The starting design is a 63-residue helical minibinder set against bacterial 6,7-dimethyl-8-ribityllumazine synthase, an enzyme of riboflavin biosynthesis.

Target sequence: MTEQVTNSTETAGARIALVTASFNEPVTGLLLEGCRATLLEKGLRQSDLEEYRVPGAWELPLACQKLVNTGRYAAVIALGAVIRGETAHFDFISAECARGLQQVSLDSGVPVAFGVLTTENGEQAMDRADPARKNKGREVALAALAMVALNEEIADVS

Starting design: SIEEVEKAMRKLIKELGPDLYGDILFEELIEAGFSQEEIEEVFRKHQREIQEITFELFKQKKN

This is the structural model for those sequences.
Amino acid sequence: MTEQVTNSTETAGARIALVTASFNEPVTGLLLEGCRATLLEKGLRQSDLEEYRVPGAWELPLACQKLVNTGRYAAVIALGAVIRGETAHFDFISAECARGLQQVSLDSGVPVAFGVLTTENGEQAMDRADPARKNKGREVALAALAMVALNEEIADVS
Amino acid sequence: SIEEVEKAMRKLIKELGPDLYGDILFEELIEAGFSQEEIEEVFRKHQREIQEITFELFKQKKN
């Protein structure tokens, strides 16, 4: 392994999986755009980013589990949106998605960055996802990179 | 009953095929008359199986 051991913008060589839900695509597409742009800005090449799609937030934990289990990725970023609609399943899907993603990360030791918006309506979701506004995709990308750097620091201590 | 939800779920998976998402499966079971609590228990009990099925069906639709 020729990986560099630093905790700053030296994340070159780290491979990151981006897993984006297709449900609520207008919102999740903006999340992906902000996330991807941030990772490239921080020094990753497009070839370091491997992008995957799932149907919805319900499927994000399984996809992330499969990806962490490859051993190929320094981090996995889950991107999704659950918008409180007229159905009763908003709370259930949101909670189980968050629980599942946490479990995947804890079981594997691979950072899984949580980029799943849970909002009251579509306008709120768009505002948070828009790279020109709240740009939540940027925040989750930075969180993933911070955990990659931390893992490298911890590996050096052992 | 939980068994009735499980049976209905497997029938819906067969009928809906590649158009099946986890969110859609939940909603279809509500429309079939099952309670939210029963459906949630079935989803928790069979979480991985449901996720595997809907993910594989999604891949077929995209390809």
């Amino acid at each position: 392994m020729t990986e560099q051991v630093t905790n700053s913008t030296e994340t070159a060589g780290a491979r990151i999986a981006l897993v984006t839900a297709s449900f609520n695509e207008p919102v999740t597409g903006l999340l992906l755009e902000g996330c991807r742009a941030t990772l490239l800005e921080k020094g990753l090449r497009q070839s370091d980013l491997e992008e995957y799609r799932v149907p919805g937030a319900w499927e994000l934990p399984l996809a992330c589990q499969k990806l962490v289990n490859t051993g190929r990725y320094a981090a996995v970023i889950a991107l999704g949106a659950v918008i409180r609609g007229e159905t009763a399943h908003f709370d259930f899907i949101s909670a189980e998605c968050a629980r599942g993603l946490q479990q995947v990360s804890l079981d594997s030791g691979v950072p899984v960055a949580f980029g799943v918006l849970t909002t009251e309506n579509g306008e709120q979701a768009m505002d948070r996802a828009d790279p020109a506004r709240k740009n939540k995709g940027r925040e989750v990308a930075l969180a993933a990179l911070a955990m990659v750097a931390l893992n490298e620091e911890i590996a050096d201590v052992s | 009953s939980i068994e009735e939800v499980e049976k209905a779920m497997r029938k819906l998976i067969k009928e809906l095929g590649p158009d099946l998402y986890g969110d859609i499966l939940f909603e279809e079971l509500i429309e079939a008359g099952f309670s939210q609590e029963e459906i949630e228990e079935v989803f928790r009990k069979h979480q991985r199986e449901i996720q595997e099925i809907t993910f594989e069906l999604f891949k077929q639709k995209k390809n």

Target residues are labelled as such throughout; all others belong to the binder. Helix 3 supplies most of the interface. Its F43, Q47, I50 and Q51 gather around target W58, T54 hydrogen-bonds to target E59, and F58 lies against target S22, R53, V54 and P55. From helix 2, the backbone of G22 also bonds to target E59, while F26 rests on target H89 and F92.

All structures and binding effects described here are computed, not measured. Each design adds a mutation to the template, meaning the best design so far.

## Design 1: D23E

D23E scores as a predicted gain in binding. The aspartate in helix 2 only grazes target F23, W58, H89 and I93. Glutamate, one methylene longer, settles against target F23 and I93 and hydrogen-bonds to the backbone of target A57, while I24 also meets target F23. The extra reach appears to outweigh the like charge of nearby target E59. D23E joins the template.

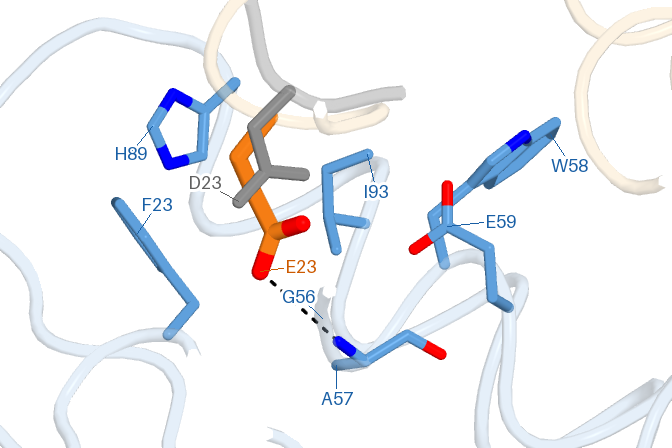
D23E near target F23, A57, E59 and I93, with the old side chain gray, the new one orange and target residues blue. Dashes in these pictures mark polar contacts in a single prediction; the description keeps to bonds found in a majority of the models.

## Design 2: F55I

The binder carrying F55I is predicted to outperform the template. In helix 3, phenylalanine touches target V54, whereas isoleucine lies against target E59 and L62. The smaller, branched side chain may fit this helical surface better, although E23 loses its bond to target A57 and I24 leaves target F23. F55I is carried forward.

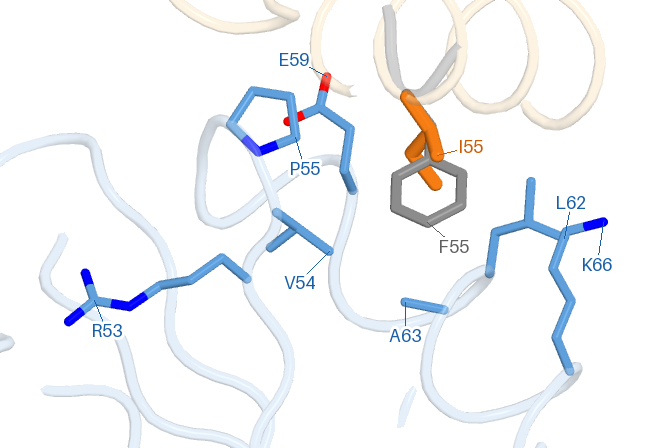
F55I beside target V54, E59 and L62.

## Design 3: E27D

For binding to the target, E27D is predicted to be beneficial. Both acids touch target H89 from helix 2 and hydrogen-bond to it, but now E23 also contacts that histidine. A shorter side chain may hold the same bond at a lower cost in flexibility. The template now contains D23E/E27D/F55I.

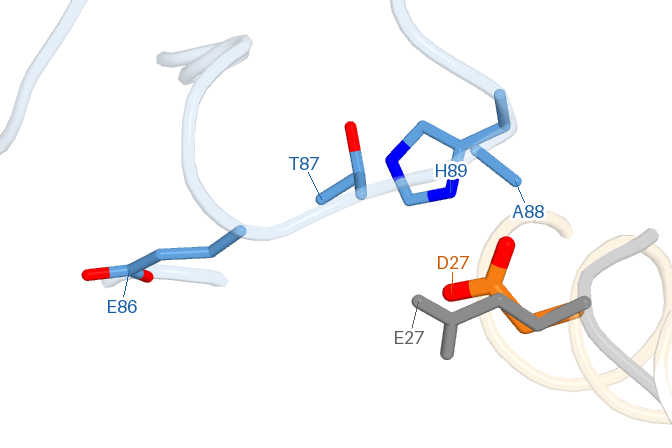
E27D beside target T87, A88 and H89.

## Design 4: E23D

The verdict on the reversion E23D is a predicted loss. In the current template, E23 touches target F23, H89 and I93 and again bonds to the backbone of target A57. Aspartate keeps only target F23 and H89, which suggests that it cannot span this site. E23 stays.

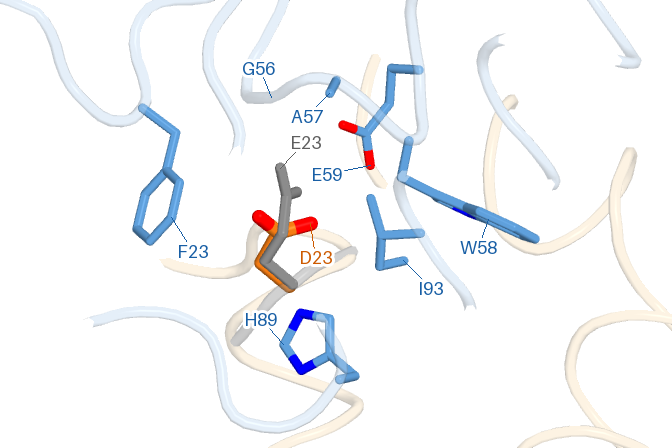
E23D among target F23, A57, H89 and I93.

## Design 5: Q51I

With Q51I, the binder is expected to fall far short of the template. Glutamine in helix 3 hydrogen-bonds to the backbone of target W58 while lying against target W58 and L62. Isoleucine preserves the packing and adds target E59, but its side chain cannot form the bond. Q47 also loses its bond to target R99. These polar losses probably explain the result, and Q51 is retained.

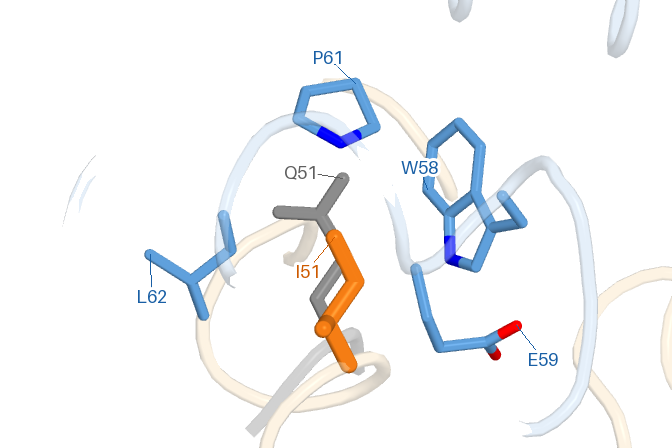
Q51I against target W58, E59 and L62.

## Design 6: F58W

F58W is harmful to predicted binding. Near the end of helix 3, the new tryptophan still covers target R53, V54 and P55, but gives up the phenylalanine's contact with target S22. The larger ring seems to sit less well on this patch, and the template is unchanged.

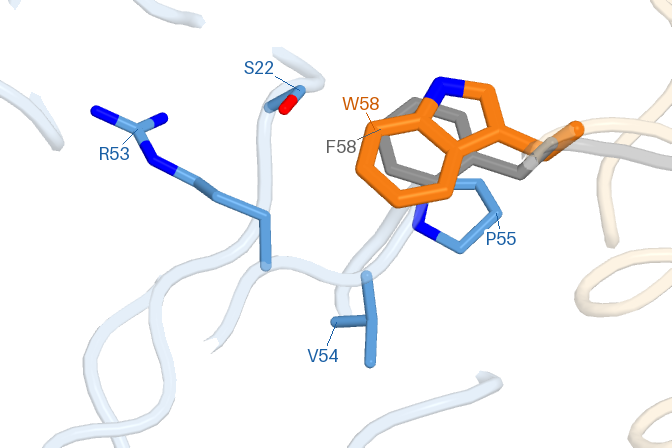
Binder mutation F58W over target S22, R53, V54 and P55.

## Design 7: E23T

E23T scores as neutral for predicted binding. Threonine maintains the contacts with target F23, H89 and I93. It gives up the bond to target A57 but also removes a negative charge near target E59, so the two effects may cancel. The template keeps glutamate.

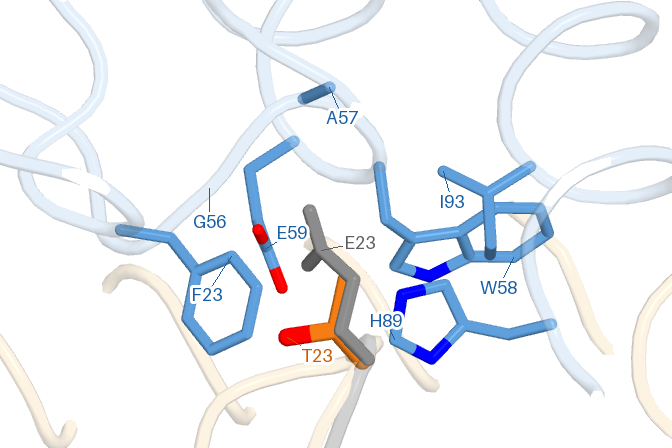
E23T among target F23, A57, E59, H89 and I93.

## Design 8: F26N

The binder carrying F26N is predicted to underperform the template by a wide margin. Asparagine stays against target H89 and bonds to the backbone of target A88, but the aromatic contact with target F92 disappears. Neighbouring contacts rearrange: D27 trades its bond to target H89 for one to target A88, and Q47 releases target R99. The new polar bonds apparently cannot replace ring-to-ring packing, and F26 stays.

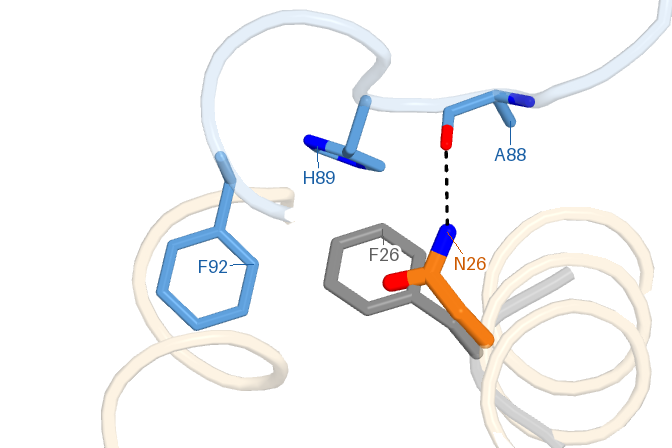
F26N beside target A88, H89 and F92.

## Design 9: Q51H

For modelled binding, Q51H is very harmful. Histidine reproduces the glutamine's backbone bond to target W58 and its packing with target W58 and L62, and even adds another bond to that tryptophan. The contacts do not explain the loss. The mutation is dropped.

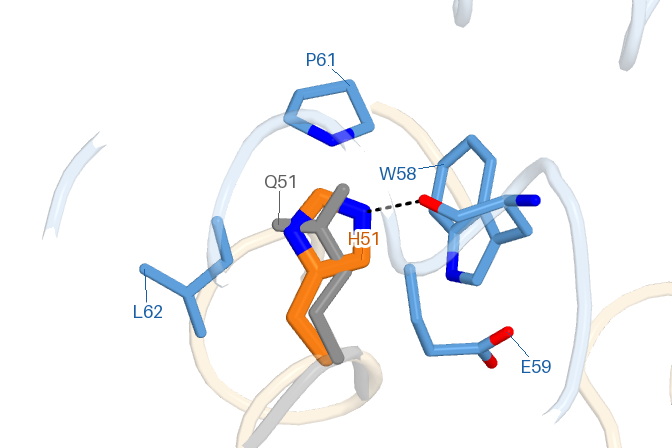
Q51H against target W58 and L62.

## Design 10: G22H

The verdict on G22H is a large predicted loss. Glycine, having no side chain, lets helix 2 approach closely and bond through its backbone to target E59. Histidine contacts target W58, F92 and I93, but that bond is lost, F26 leaves target F92 and I50 leaves target W58. The added bulk probably wedges the surfaces apart. G22 is retained.

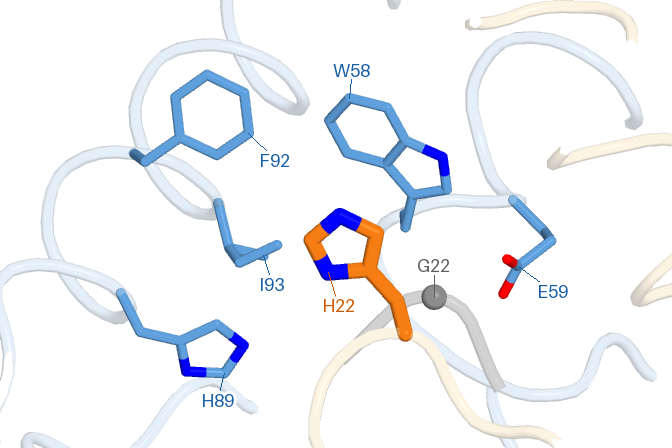
G22H among target W58, E59, F92 and I93.

## Design 11: T54R

With T54R, predicted binding falls far below that of the template. Threonine sits against target E59 and hydrogen-bonds to it. Arginine might seem a natural partner for that acid, yet this binder cannot be placed reliably on the target. Lack of room is a plausible cause, though there are no dependable new contacts to confirm it. T54 stays.

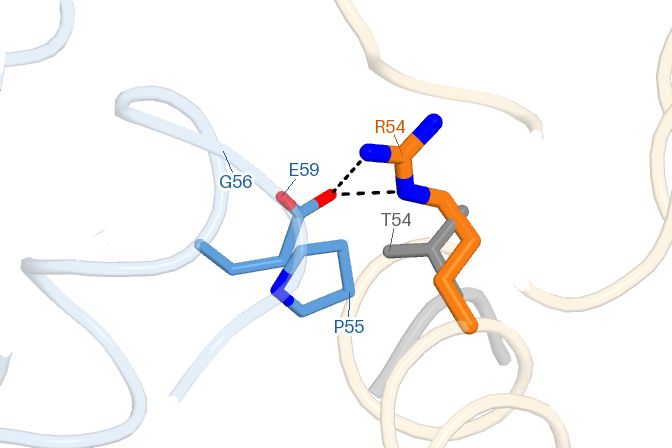
T54R near target P55, G56 and E59.

## Design 12: D27F

D27F is expected to harm binding. Aspartate touches and hydrogen-bonds to target H89, whereas phenylalanine finds no lasting partner, and E23 loses its contact with the histidine too. This position appears better served by a hydrogen-bond acceptor than by a hydrophobic ring. The template keeps D27.

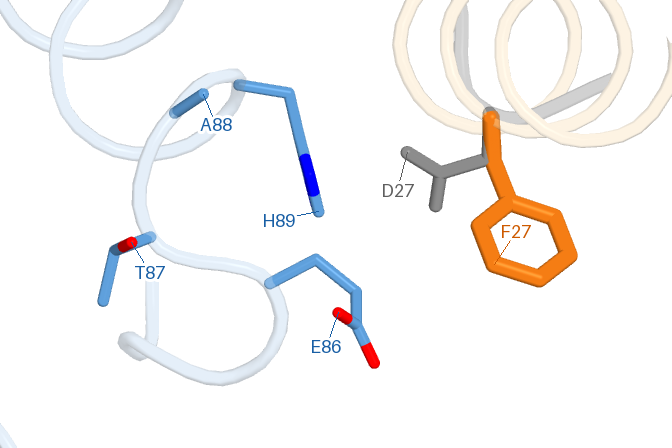
D27F beside target T87, A88 and H89.

## Design 13: E23L

E23L scores as a predicted loss. Leucine retains target F23 and I93 but loses both the contact with target H89 and the bond to target A57. Since threonine manages without that bond, the likelier requirement in this template is to touch target F23, H89 and I93 together, which neither leucine nor aspartate does. E23 remains.

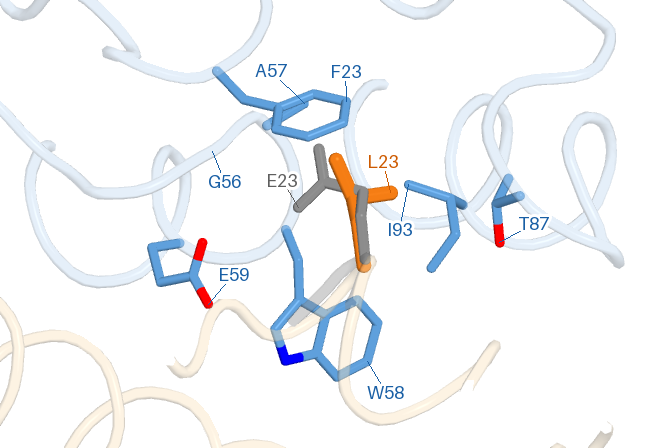
E23L among target F23, A57 and I93.

## Design 14: Q51L

The binder carrying Q51L is predicted to trail the template badly. Like isoleucine, leucine touches target W58, E59 and L62 without the glutamine's hydrogen bond. Q47 also parts from target R99, and I50 from target W58. Given that histidine keeps the bond and still fares poorly, the site seems to need both the shape and the polarity of glutamine, which is kept.

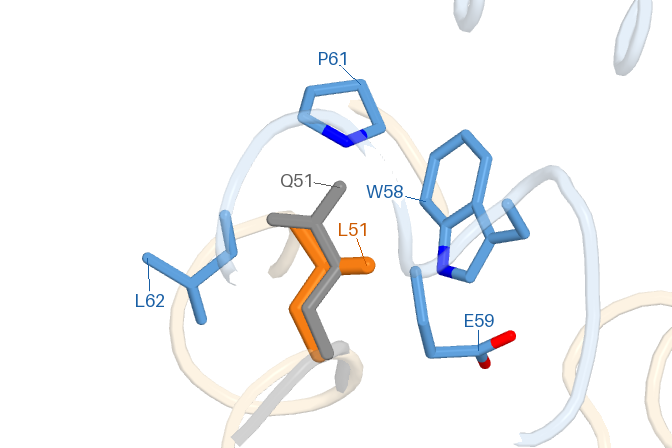
Q51L against target W58, E59 and L62.

## Design 15: F26K

For binding to the target, F26K is predicted to be severely harmful. A flexible, charged side chain replaces the ring that lies on target H89 and F92, and no trustworthy arrangement of the complex emerges. As with asparagine, the loss of aromatic packing is a reasonable explanation. The template is unchanged.

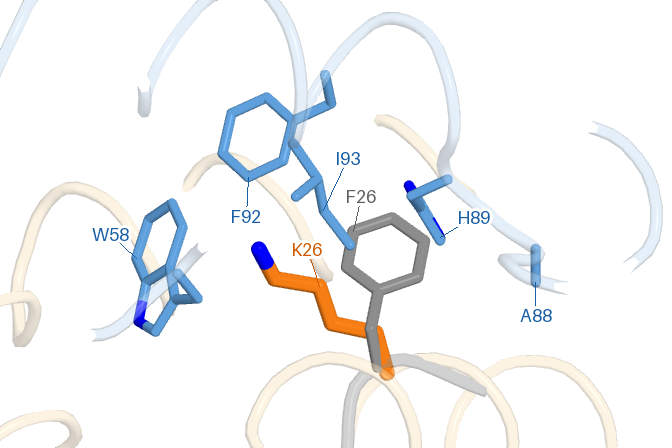
F26K near target W58, H89 and F92.

## Design 16: F58V

The verdict on F58V is a large loss in computed binding. Phenylalanine spans target S22, R53, V54 and P55, but valine reaches only the proline. Alongside the milder loss with tryptophan, this suggests a patch matched to phenylalanine, where too little side chain costs more than too much. F58 stays.

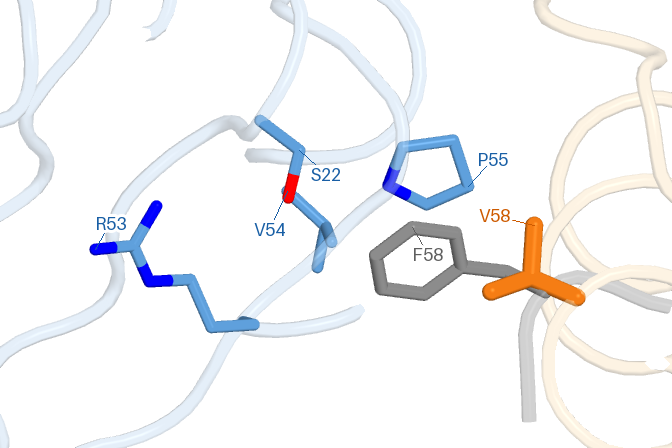
Binder mutation F58V over target S22, R53, V54 and P55.

## Design 17: G22Y

With G22Y, the binder is expected to perform far worse than the template. Tyrosine meets target G56, W58 and I93, but the backbone bond to target E59 is gone. E23 also loses target I93, and I50 loses target W58. As with histidine, a ring here seems to displace more useful contacts than it creates. Glycine is kept.

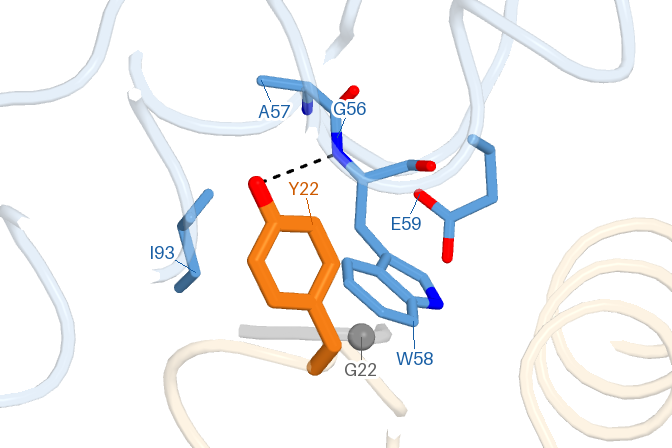
G22Y among target G56, W58, E59 and I93.

## Design 18: E40A

E40A is inconsequential for predicted binding. Glutamate and alanine both touch target F92 from helix 3, which suggests that the carboxylate contributes little and a short side chain suffices. The mutation is not carried forward.

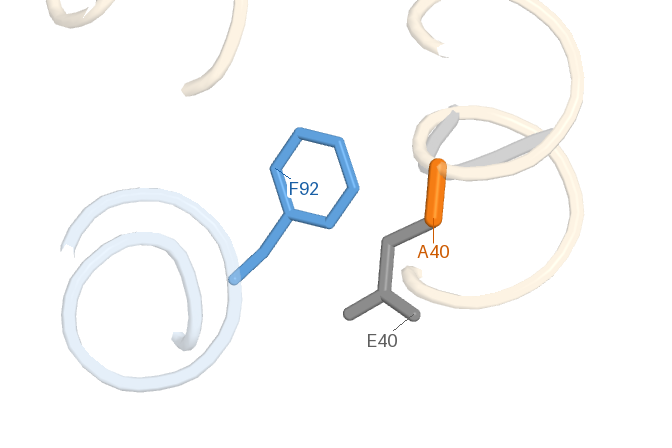
E40A beside target F92.

## Design 19: Y21N

Y21N scores as a large predicted gain. In the loop before helix 2, tyrosine and asparagine both contact target F23 and P55, so these contacts alone do not explain the difference. Elsewhere, E23 gains a hydrogen bond to target H89 and I30 reaches target A88. The smaller residue may let helix 2 seat more closely. Y21N joins the template.

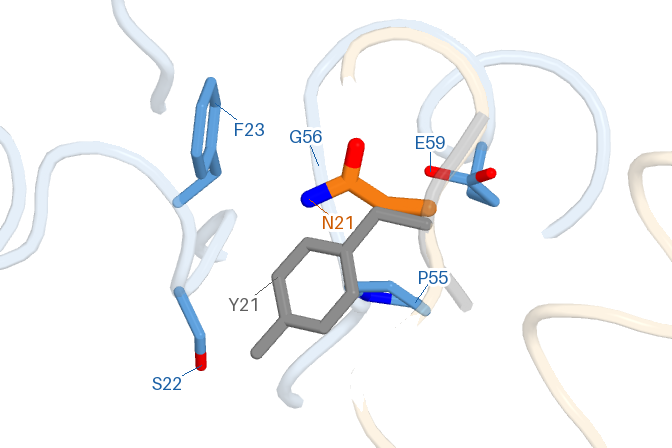
Y21N near target S22, F23 and P55.

## The final design and what the target favors

The best design overall carries Y21N/D23E/E27D/F55I. It is predicted to bind far better than the starting design, and its interface is modelled with confidence.

Final sequence: SIEEVEKAMRKLIKELGPDLNGEILFDELIEAGFSQEEIEEVFRKHQREIQEITIELFKQKKN

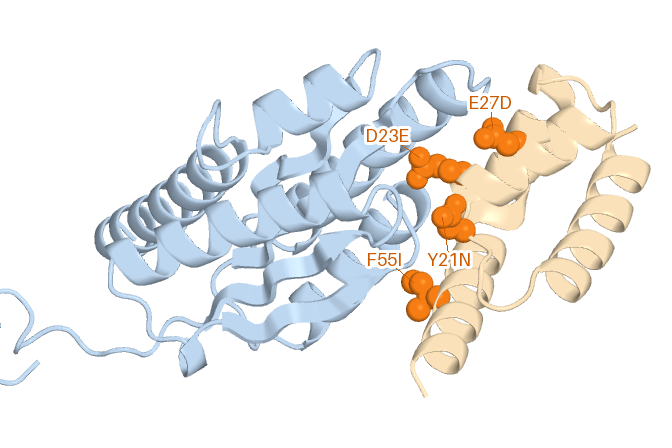
The final complex, with the target pale blue, the binder pale orange and the side chains of Y21N/D23E/E27D/F55I as orange spheres.

The predictions favor a closely fitted centre around target W58 and E59. Glycine at binder position 22 and threonine at 54 hydrogen-bond to target E59, while glutamine at 51 bonds to the backbone of target W58, with F43, Q47 and I50 packed around that tryptophan. Phenylalanines flank this centre, one at 26 against target H89 and F92 and one at 58 across target S22, R53, V54 and P55.

Around these anchors, the favored side chains are modest in size: asparagine over tyrosine at 21, isoleucine over phenylalanine at 55, and aspartate at 27 to pair with target H89. Position 23 does best with a residue that touches target F23, H89 and I93 together, as glutamate and threonine can. Position 40 tolerates alanine.

The predictions argue against bulky rings at 22, arginine at 54, asparagine or lysine at 26, phenylalanine at 27, and tryptophan or valine at 58. At 51, neither aliphatic side chains nor histidine can stand in for glutamine, even when they appear to add contacts.